# Shaping a nanobody against a DUF1330 protein

The starting design is a nanobody modelled against a DUF1330 domain-containing protein from Rhodospirillales.

Target: MAAYVIYNLTELVDEKAMGDYVQKFNAMFGKYDGKVLAIAPDFDVLEGDWNAERVVIIEFADMHALKRWHDADEYHPLIKLRQSAARGDMIALTGLG

Starting nanobody: QVQLVESGGGLVQAGGSLRLSCAASGSSIDDYVIGWYRQAPGKQREVVATSRVIGRPTYADSVKGRFTISRDNDKNTVDLQMNNLKPEDTADYYCRAIDVRDYWYGYYYWGQGTQVTVSS

Co-folded model of the target and the binder:
């Protein structure tokens, strides 16, 4: 079953660090067979309070593939860089297929 | 590229009102998410309100019900109407634009700011 990362970037703190992160993410991500479905600075809040600057959605073949990326040794320093650049919340979930 | 110039800041008594304007040039605001931000002395810059292209505006909790952000596509401006001002609203106010067509989050355009002082 497909798996999804949803990243809710709530506040950009360091624009230069985020640019650096994006460049490094793009350089390494191709080997993990993920598909970036959305990188959205523009959205409509239909219900509730959704305080975000950007919403990112990434699709993987399954949860094992998703965790292979997120838990990769080479990605760990990029997690630190991303977190220094922005506040946000990231979840992983399984689709229904 | 878009260029942003803020105006409308000044000194106002608590309880008063002020309207800030973010004038864009070089590009249409139709292509941009534009937010108002503020920075008080010694504090981090924080978002106040965000104007979106496809979505409704959103507001920081501290300004909900008092501030209103609006777009004027004819004037190419994004304004912030600030009502019932409090001394805590004293800050430099900045507008920032993000191009909605830029998937990779690399293009942020800031104005130079306008100062708001709210006296008690």
């Amino acid at each position: 079953m497909a798996a999804y990362v949803i990243y809710n970037l709530t506040e950009l703190v360091d624009e230069k660090a985020m640019g650096d992160y994006v460049q490094k993410f793009n350089a390494m991500f191709g080997k993990y067979d993920g598909k970036v479905l959305a990188i959205a600075p523009d959205f409509d809040v239909l219900e509730g309070d959704w305080n975000a600057e950007r919403v990112v959605i990434i699709e993987f073949a399954d949860m094992h593939a998703l965790k292979r990326w997120h838990d990769a040794d080479e990605y760990h320093p990029l997690i630190k860089l991303r977190q220094s650049a922005a506040r946000g919340d990231m979840i992983a979930l399984t689709g229904l297929g | 590229q878009v260029q942003l110039v803020e105006s409308g800041g000044g000194l106002v008594q608590a309880g008063g009102s002020l309207r800030l304007s973010c004038a864009a040039s070089g590009s249409s605001i139709d292509d941009y998410v534009i937010g108002w931000y503020r920075q008080a002395p010694g504090k981090q810059r924080e978002v106040v309100a965000t104007s979106r292209v496809i979505g409704r505006p959103t507001y920081a909790d501290s300004v909900k019900g008092r501030f209103t952000i609006s777009r004027d596509n004819d004037k190419n401006t994004v304004d912030l109407q600030m009502n019932n001002l409090k001394p805590e609203d004293t800050a430099d106010y900045y507008c920032r634009a993000i191009d909605v067509r830029d998937y990779w989050y690399g293009y942020y355009y800031w104005g130079q700011g306008t100062q708001v002082t709210v006296s008690s």

Numbering runs sequentially along each chain, not by an antibody scheme. All structures and binding effects here are model predictions, and experiments might show otherwise.

The binder's CDR2 lies along the target's D42–D44 loop, making backbone hydrogen bonds. CDR3 reaches across strand residues L9, L12 and I39 and helical residues E15, M18 and V22 of the target. Each step modifies the template, meaning the best design so far.

## 1. R52->N

Binder R52, in CDR2, packs on target F43 and hydrogen-bonds to the backbone of target A52. Is R52->N a predicted improvement over the template?

No, it is a large step backward, and no reliable pose emerges. Asparagine probably lacks the reach to make both contacts.

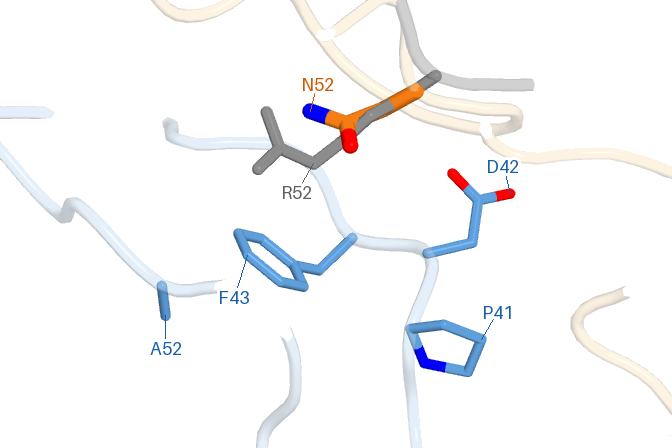
R52->N overlaid on the template's pose near target F43 and A52, with the old side chain gray, the new one orange and target residues blue. The close-ups each come from a single predicted structure, whose polar contacts are dashed; some don't hold up in repeat predictions, and the text doesn't count them.

## 2. R52->W, R56->Y, W104->L

Besides R52, this changes CDR2's R56, salt-bridged to target D44, and CDR3's W104, resting on target V22, N26 and I39. Is the variant predicted to be the better binder?

No, it is predicted far worse, with uncertain placement. Removing two positive charges beside an acidic loop may hurt, but no substitution is isolated.

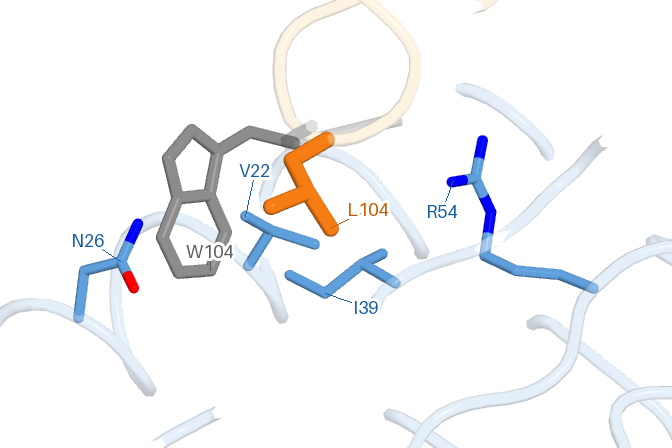
W104->L overlaid on the template's pose near target V22, N26 and I39.

## 3. R96->F

Binder R96, at the base of CDR3, forms a salt bridge with target E53. How does predicted binding shift with R96->F, if at all?

It shifts sharply downward, and the model cannot settle on a pose. A neutral ring cannot replace the charge pair, which is the likely cost.

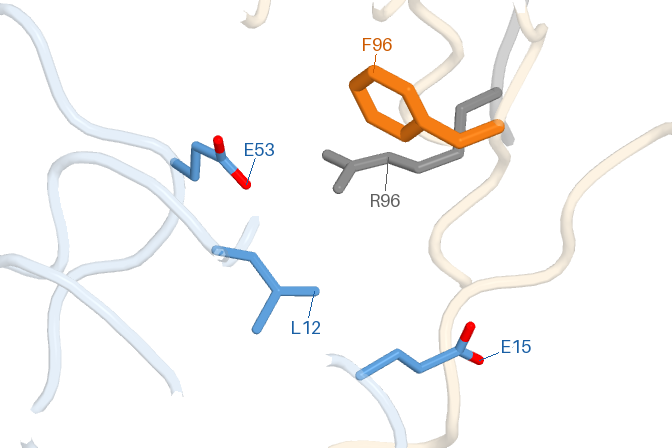
R96->F near target L12, E15 and E53.

## 4. R52->L, G55->N, Y103->A

Along with R52, this replaces binder G55, which grazes target D42–D44, and Y103, which grazes target I39 and R54. Is predicted binding worse than the template's?

Yes, much worse, with no dependable pose. Losing R52 could be enough, though the other substitutions may contribute.

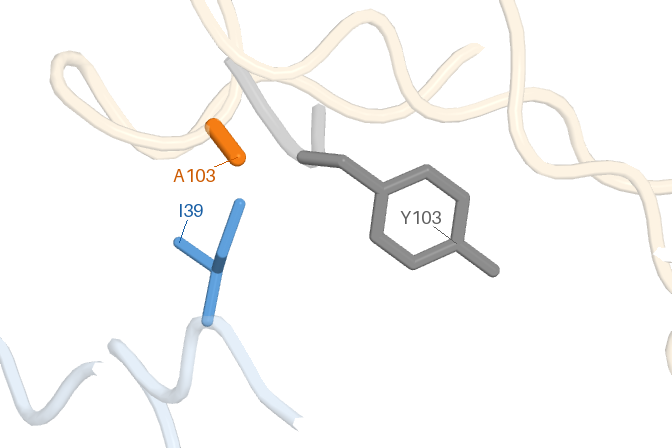
Y103->A near target I39.

## 5. Y103->T

Only the lightly engaged Y103 in CDR3 changes here. Would you expect Y103->T to destabilise the complex?

No, predicted stability stays about the same, so the template stands. Threonine just brushes target I39, suggesting that the ring adds little here.

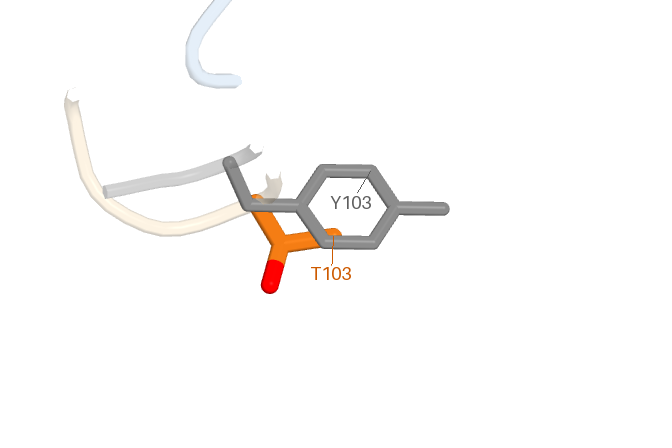
Y103->T, with no target residue close enough to be drawn.

## 6. D30->N

Binder D30, in CDR1, has no lasting target contact. Is the D30->N variant predicted to bind more strongly or more weakly?

Neither: it is about on par and is not kept. Asparagine also stays clear of the target, so this charge seems unimportant.

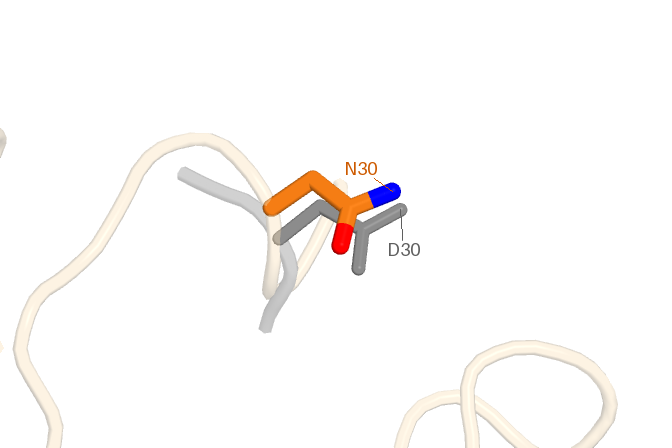
D30->N, with no target residue near enough to show.

## 7. R96->Y, Y105->I, Y108->F

In CDR3, R96 pairs with target E53, Y105 packs on target L9, M18 and R54, and Y108 lies against target L12 and E15. Does replacing all three improve predicted binding?

No, it is a major setback, leaving the pose unresolved. As in step 3, the lost salt bridge is a suspect, though the tyrosines may matter too.

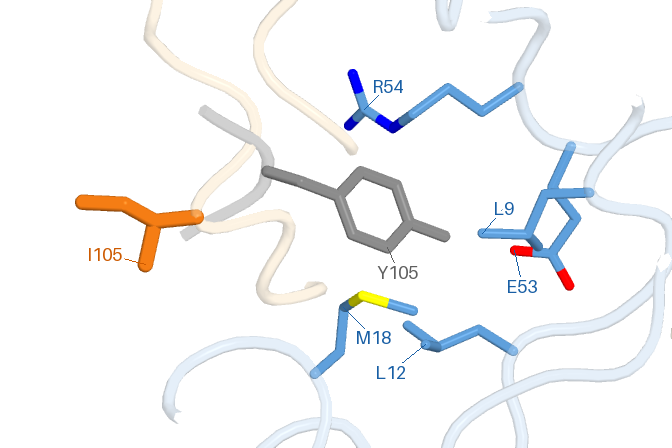
Y105->I overlaid on the template's pose near target L9, M18 and R54.

## 8. V100->I, Y105->F, Y107->G

Binder V100 rests on target D42, Y105 sits among target L9, M18 and R54, and Y107 makes no steady contact. Is this variant predicted to bind better?

Yes, and it becomes the template. I100 stays against target D42 and G107 stays clear, while F105 adds target V22 and Y108 gains target R54. Dropping a hydroxyl may suit the largely hydrophobic patch around F105, but the substitutions share the credit.

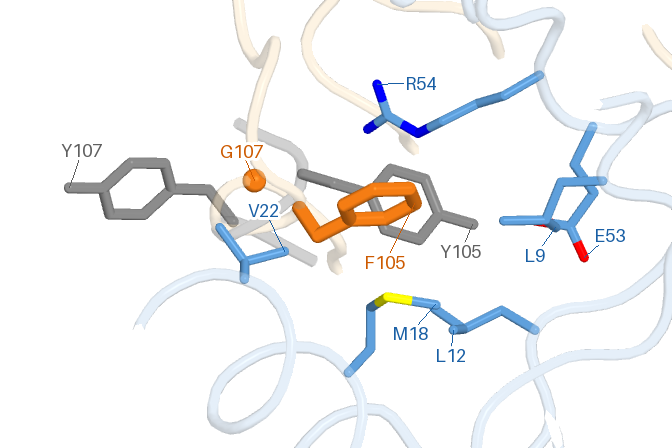
Y105->F and Y107->G, with target L9, M18, V22 and R54.

## 9. R52->F

In the new template, binder R52 still leans on target F43. Which way does R52->F move predicted binding?

Steeply downward, with no trustworthy pose. A ring could in principle pack on F43, so arginine's charge, flexibility or hydrogen bonding probably matters too.

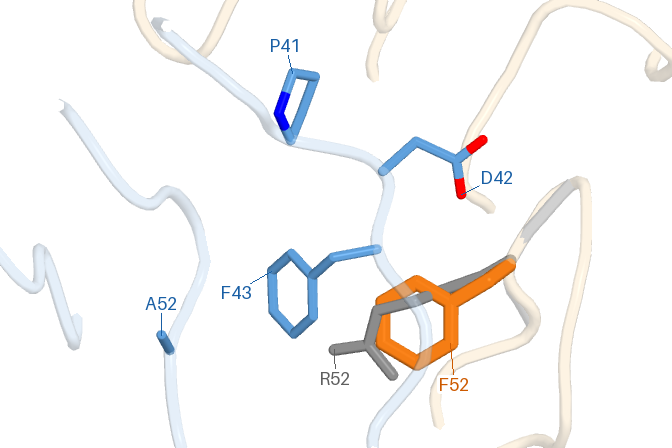
R52->F overlaid on the template's pose near target D42, F43 and A52.

## 10. Y103->T

Binder Y103 now packs on target I39. Is Y103->T predicted to bind worse than this template?

No, it is predicted better and is carried forward. Threonine only skims target I39 and R54, so the contacts do not explain the gain. The contrast with step 5 suggests that the surrounding loop matters.

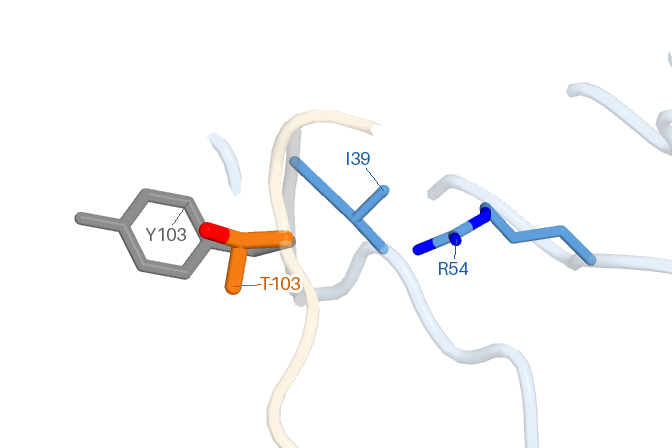
Y103->T beside target I39 and R54.

## 11. R52->H, F105->N, Y108->D

Besides R52, this changes binder F105, on the hydrophobic patch, and Y108, which packs on target L12 and R54 and hydrogen-bonds to target E53 and R54. Would you expect a less stable complex?

Yes, it is likely much less stable, and its pose is uncertain. Small polar residues probably cover this surface poorly, although losing R52 could suffice.

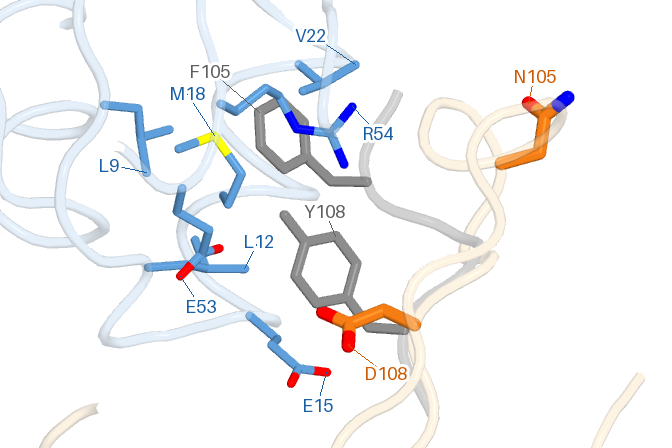
F105->N and Y108->D overlaid on the template's pose near target L12, M18, E53 and R54.

## 12. I54->L

Binder I54 packs on target D42 and F43, and its backbone hydrogen-bonds to D42. Is predicted binding stronger or weaker with I54->L?

It is roughly level, so I54 stays. Leucine gives up the packing on D42 but keeps F43 and the backbone bond, apparently enough.

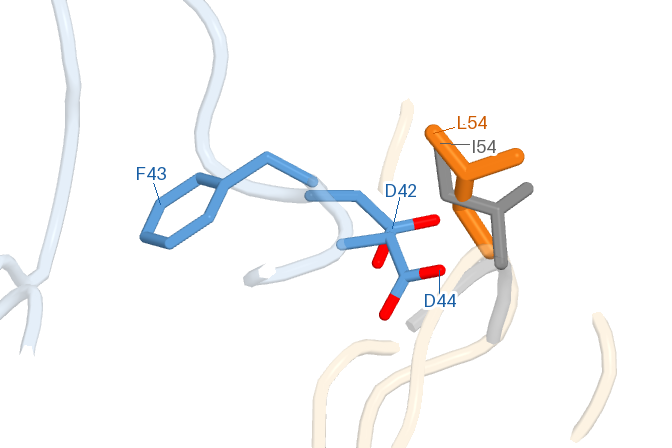
I54->L beside target D42, F43 and D44.

## 13. R101->K, W104->S, G106->T

In CDR3, R101 and G106 have no steady contacts, while W104 covers target V22, F25, N26 and I39. Is the variant a predicted improvement?

Yes, and it becomes the template. S104 merely brushes target V22, and K101 and T106 stay clear. However, binder T103 and F105 gain packing on target I39, and binder V33 on target P41. Removing the bulky tryptophan may let the loop settle closer, though that substitution is not tested alone.

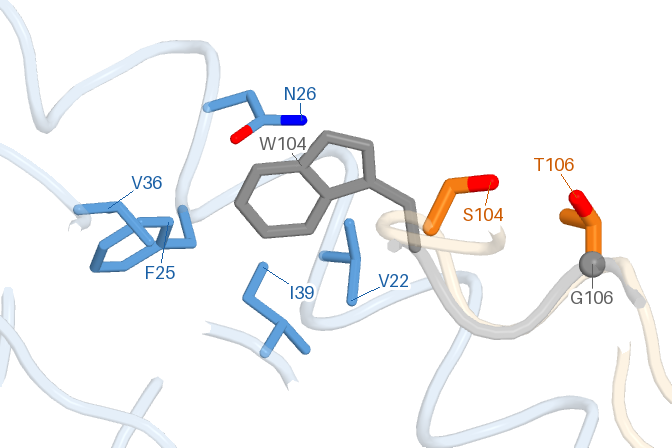
W104->S and G106->T, with target V22, F25, N26 and I39.

## 14. G55->S, I98->Q, D102->G

Binder G55 skirts target D42–D44, I98 packs on target P41 and E53, and D102 holds target R54 through a salt bridge and a backbone hydrogen bond. Is the variant predicted to be the better binder?

No, it is predicted far worse and finds no convincing pose. Lost charge pairing, poorer packing or crowding in CDR2 could each contribute.

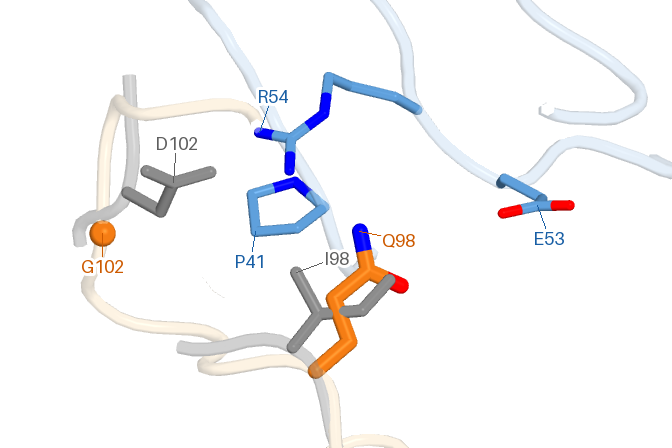
I98->Q and D102->G near target P41, E53 and R54.

## 15. G55->Q

This time binder G55, at the edge of the target's D42–D44 loop, changes alone. How does predicted binding respond to G55->Q?

It falls a long way. Glutamine packs on target D44, but binder I54 and R56 lose their backbone hydrogen bonds to the loop, and V33 leaves target P41. Glycine's small size or backbone freedom probably permits that close fit.

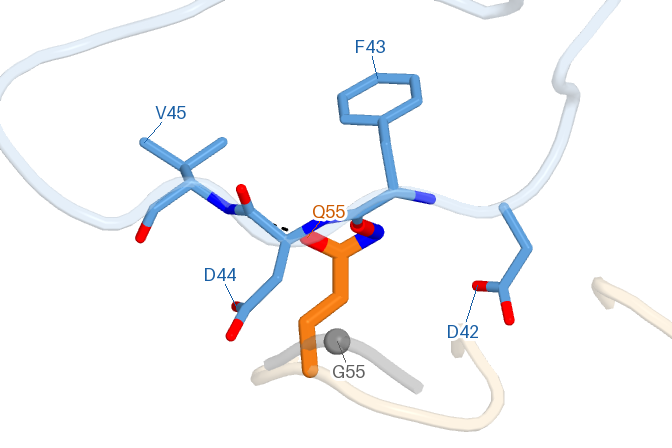
G55->Q beside target D42, F43 and D44.

## 16. R52->G, I54->V, Y108->F

Binder R52 and I54 both touch target F43, while Y108 packs on target L12, E15 and R54 and hydrogen-bonds to E53 and R54. Is the variant predicted to be worse?

Yes, by a wide margin. V54 preserves isoleucine's contacts, but G52 only grazes target D42. F108 keeps just target L12 and E15, and binder I98 loses target E53. The missing arginine and hydroxyl are both plausible causes.

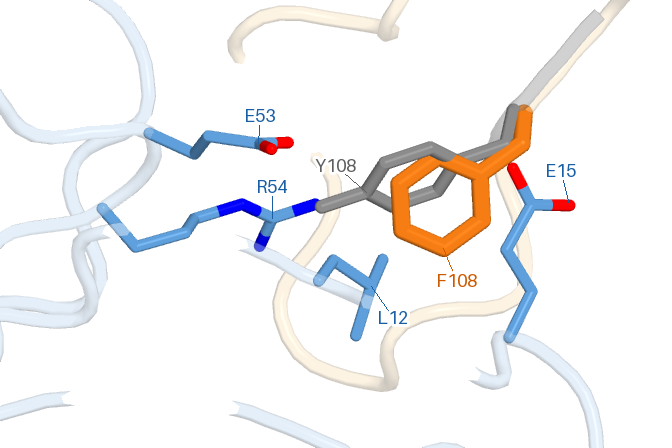
Y108->F near target L12, E15, E53 and R54.

## 17. R52->Y, I98->T, D102->L

These substitutions replace binder R52 at target F43, I98 at target P41 and E53, and D102 at target R54. Would you expect them to destabilise the complex?

Yes, predicted stability drops greatly, and the placement is unreliable. Both charged residues are lost and position 98 shrinks, so blame cannot be divided.

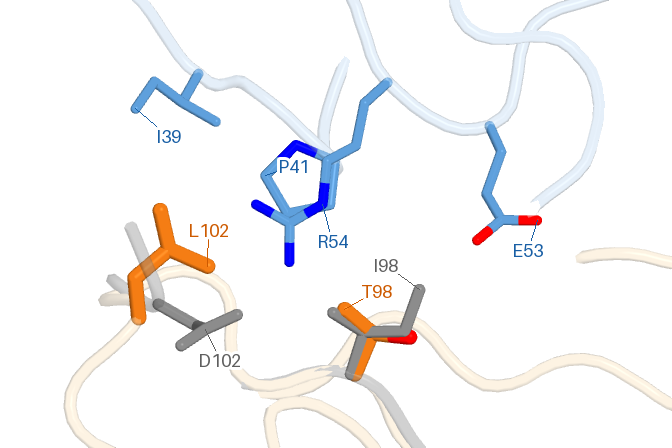
D102->L and I98->T overlaid on the template's pose near target P41, E53 and R54.

## 18. F105->D

Binder F105 now nestles among target L9, L12, M18, V22, I39 and R54. Is F105->D predicted to strengthen or weaken binding?

It is predicted to weaken it greatly. Aspartate forms a salt bridge with target R54, but keeps packing only on M18 and V22. Binder I98 and Y108 also lose contact with target E53, and Y108 its packing on R54. The new charge pair apparently cannot repay the lost hydrophobic fit.

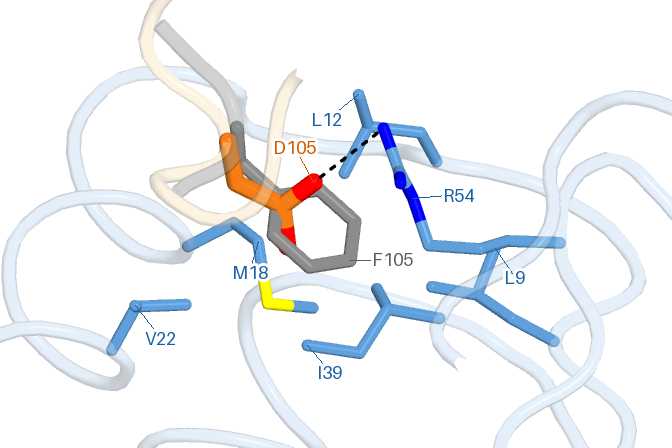
F105->D among target L9, L12, M18, V22, I39 and R54.

## What this target wants

The best design comes from step 13 and carries V100->I, R101->K, Y103->T, W104->S, Y105->F, G106->T and Y107->G. It has a confidently modelled interface and is predicted to bind far better than the start.

Final nanobody: QVQLVESGGGLVQAGGSLRLSCAASGSSIDDYVIGWYRQAPGKQREVVATSRVIGRPTYADSVKGRFTISRDNDKNTVDLQMNNLKPEDTADYYCRAIDIKDTSFTGYYWGQGTQVTVSS

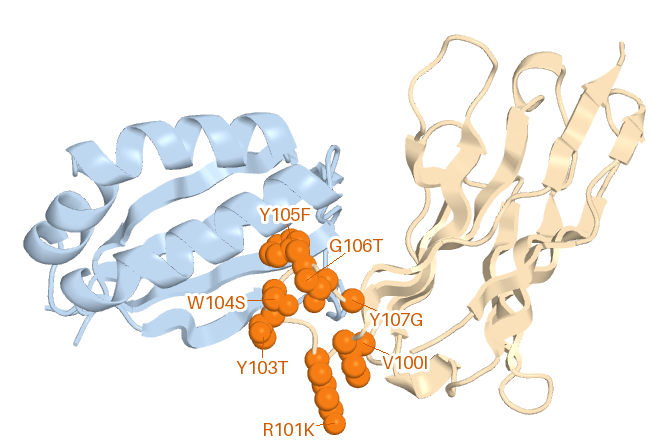
The final complex, with the target pale blue, the binder pale orange and side chains that differ from the start as orange spheres.

In CDR2, the predictions favor R52 against target F43 and A52, isoleucine or leucine at 54, and G55, which seems to preserve backbone bonding to target D42 and D44.

In CDR3, they favor R96 opposite target E53 and F105 on the hydrophobic patch around target L9, M18 and V22, preceded by the small T103 and S104. Binder R56 and D102 pair with target D44 and R54, while I98 packs on target P41 and Y108 hydrogen-bonds to target E53 and R54. These look worth keeping, though none is changed alone.

The predictions argue against replacing R52 or R96, enlarging G55, or putting a charge in place of F105, even when it gains a salt bridge.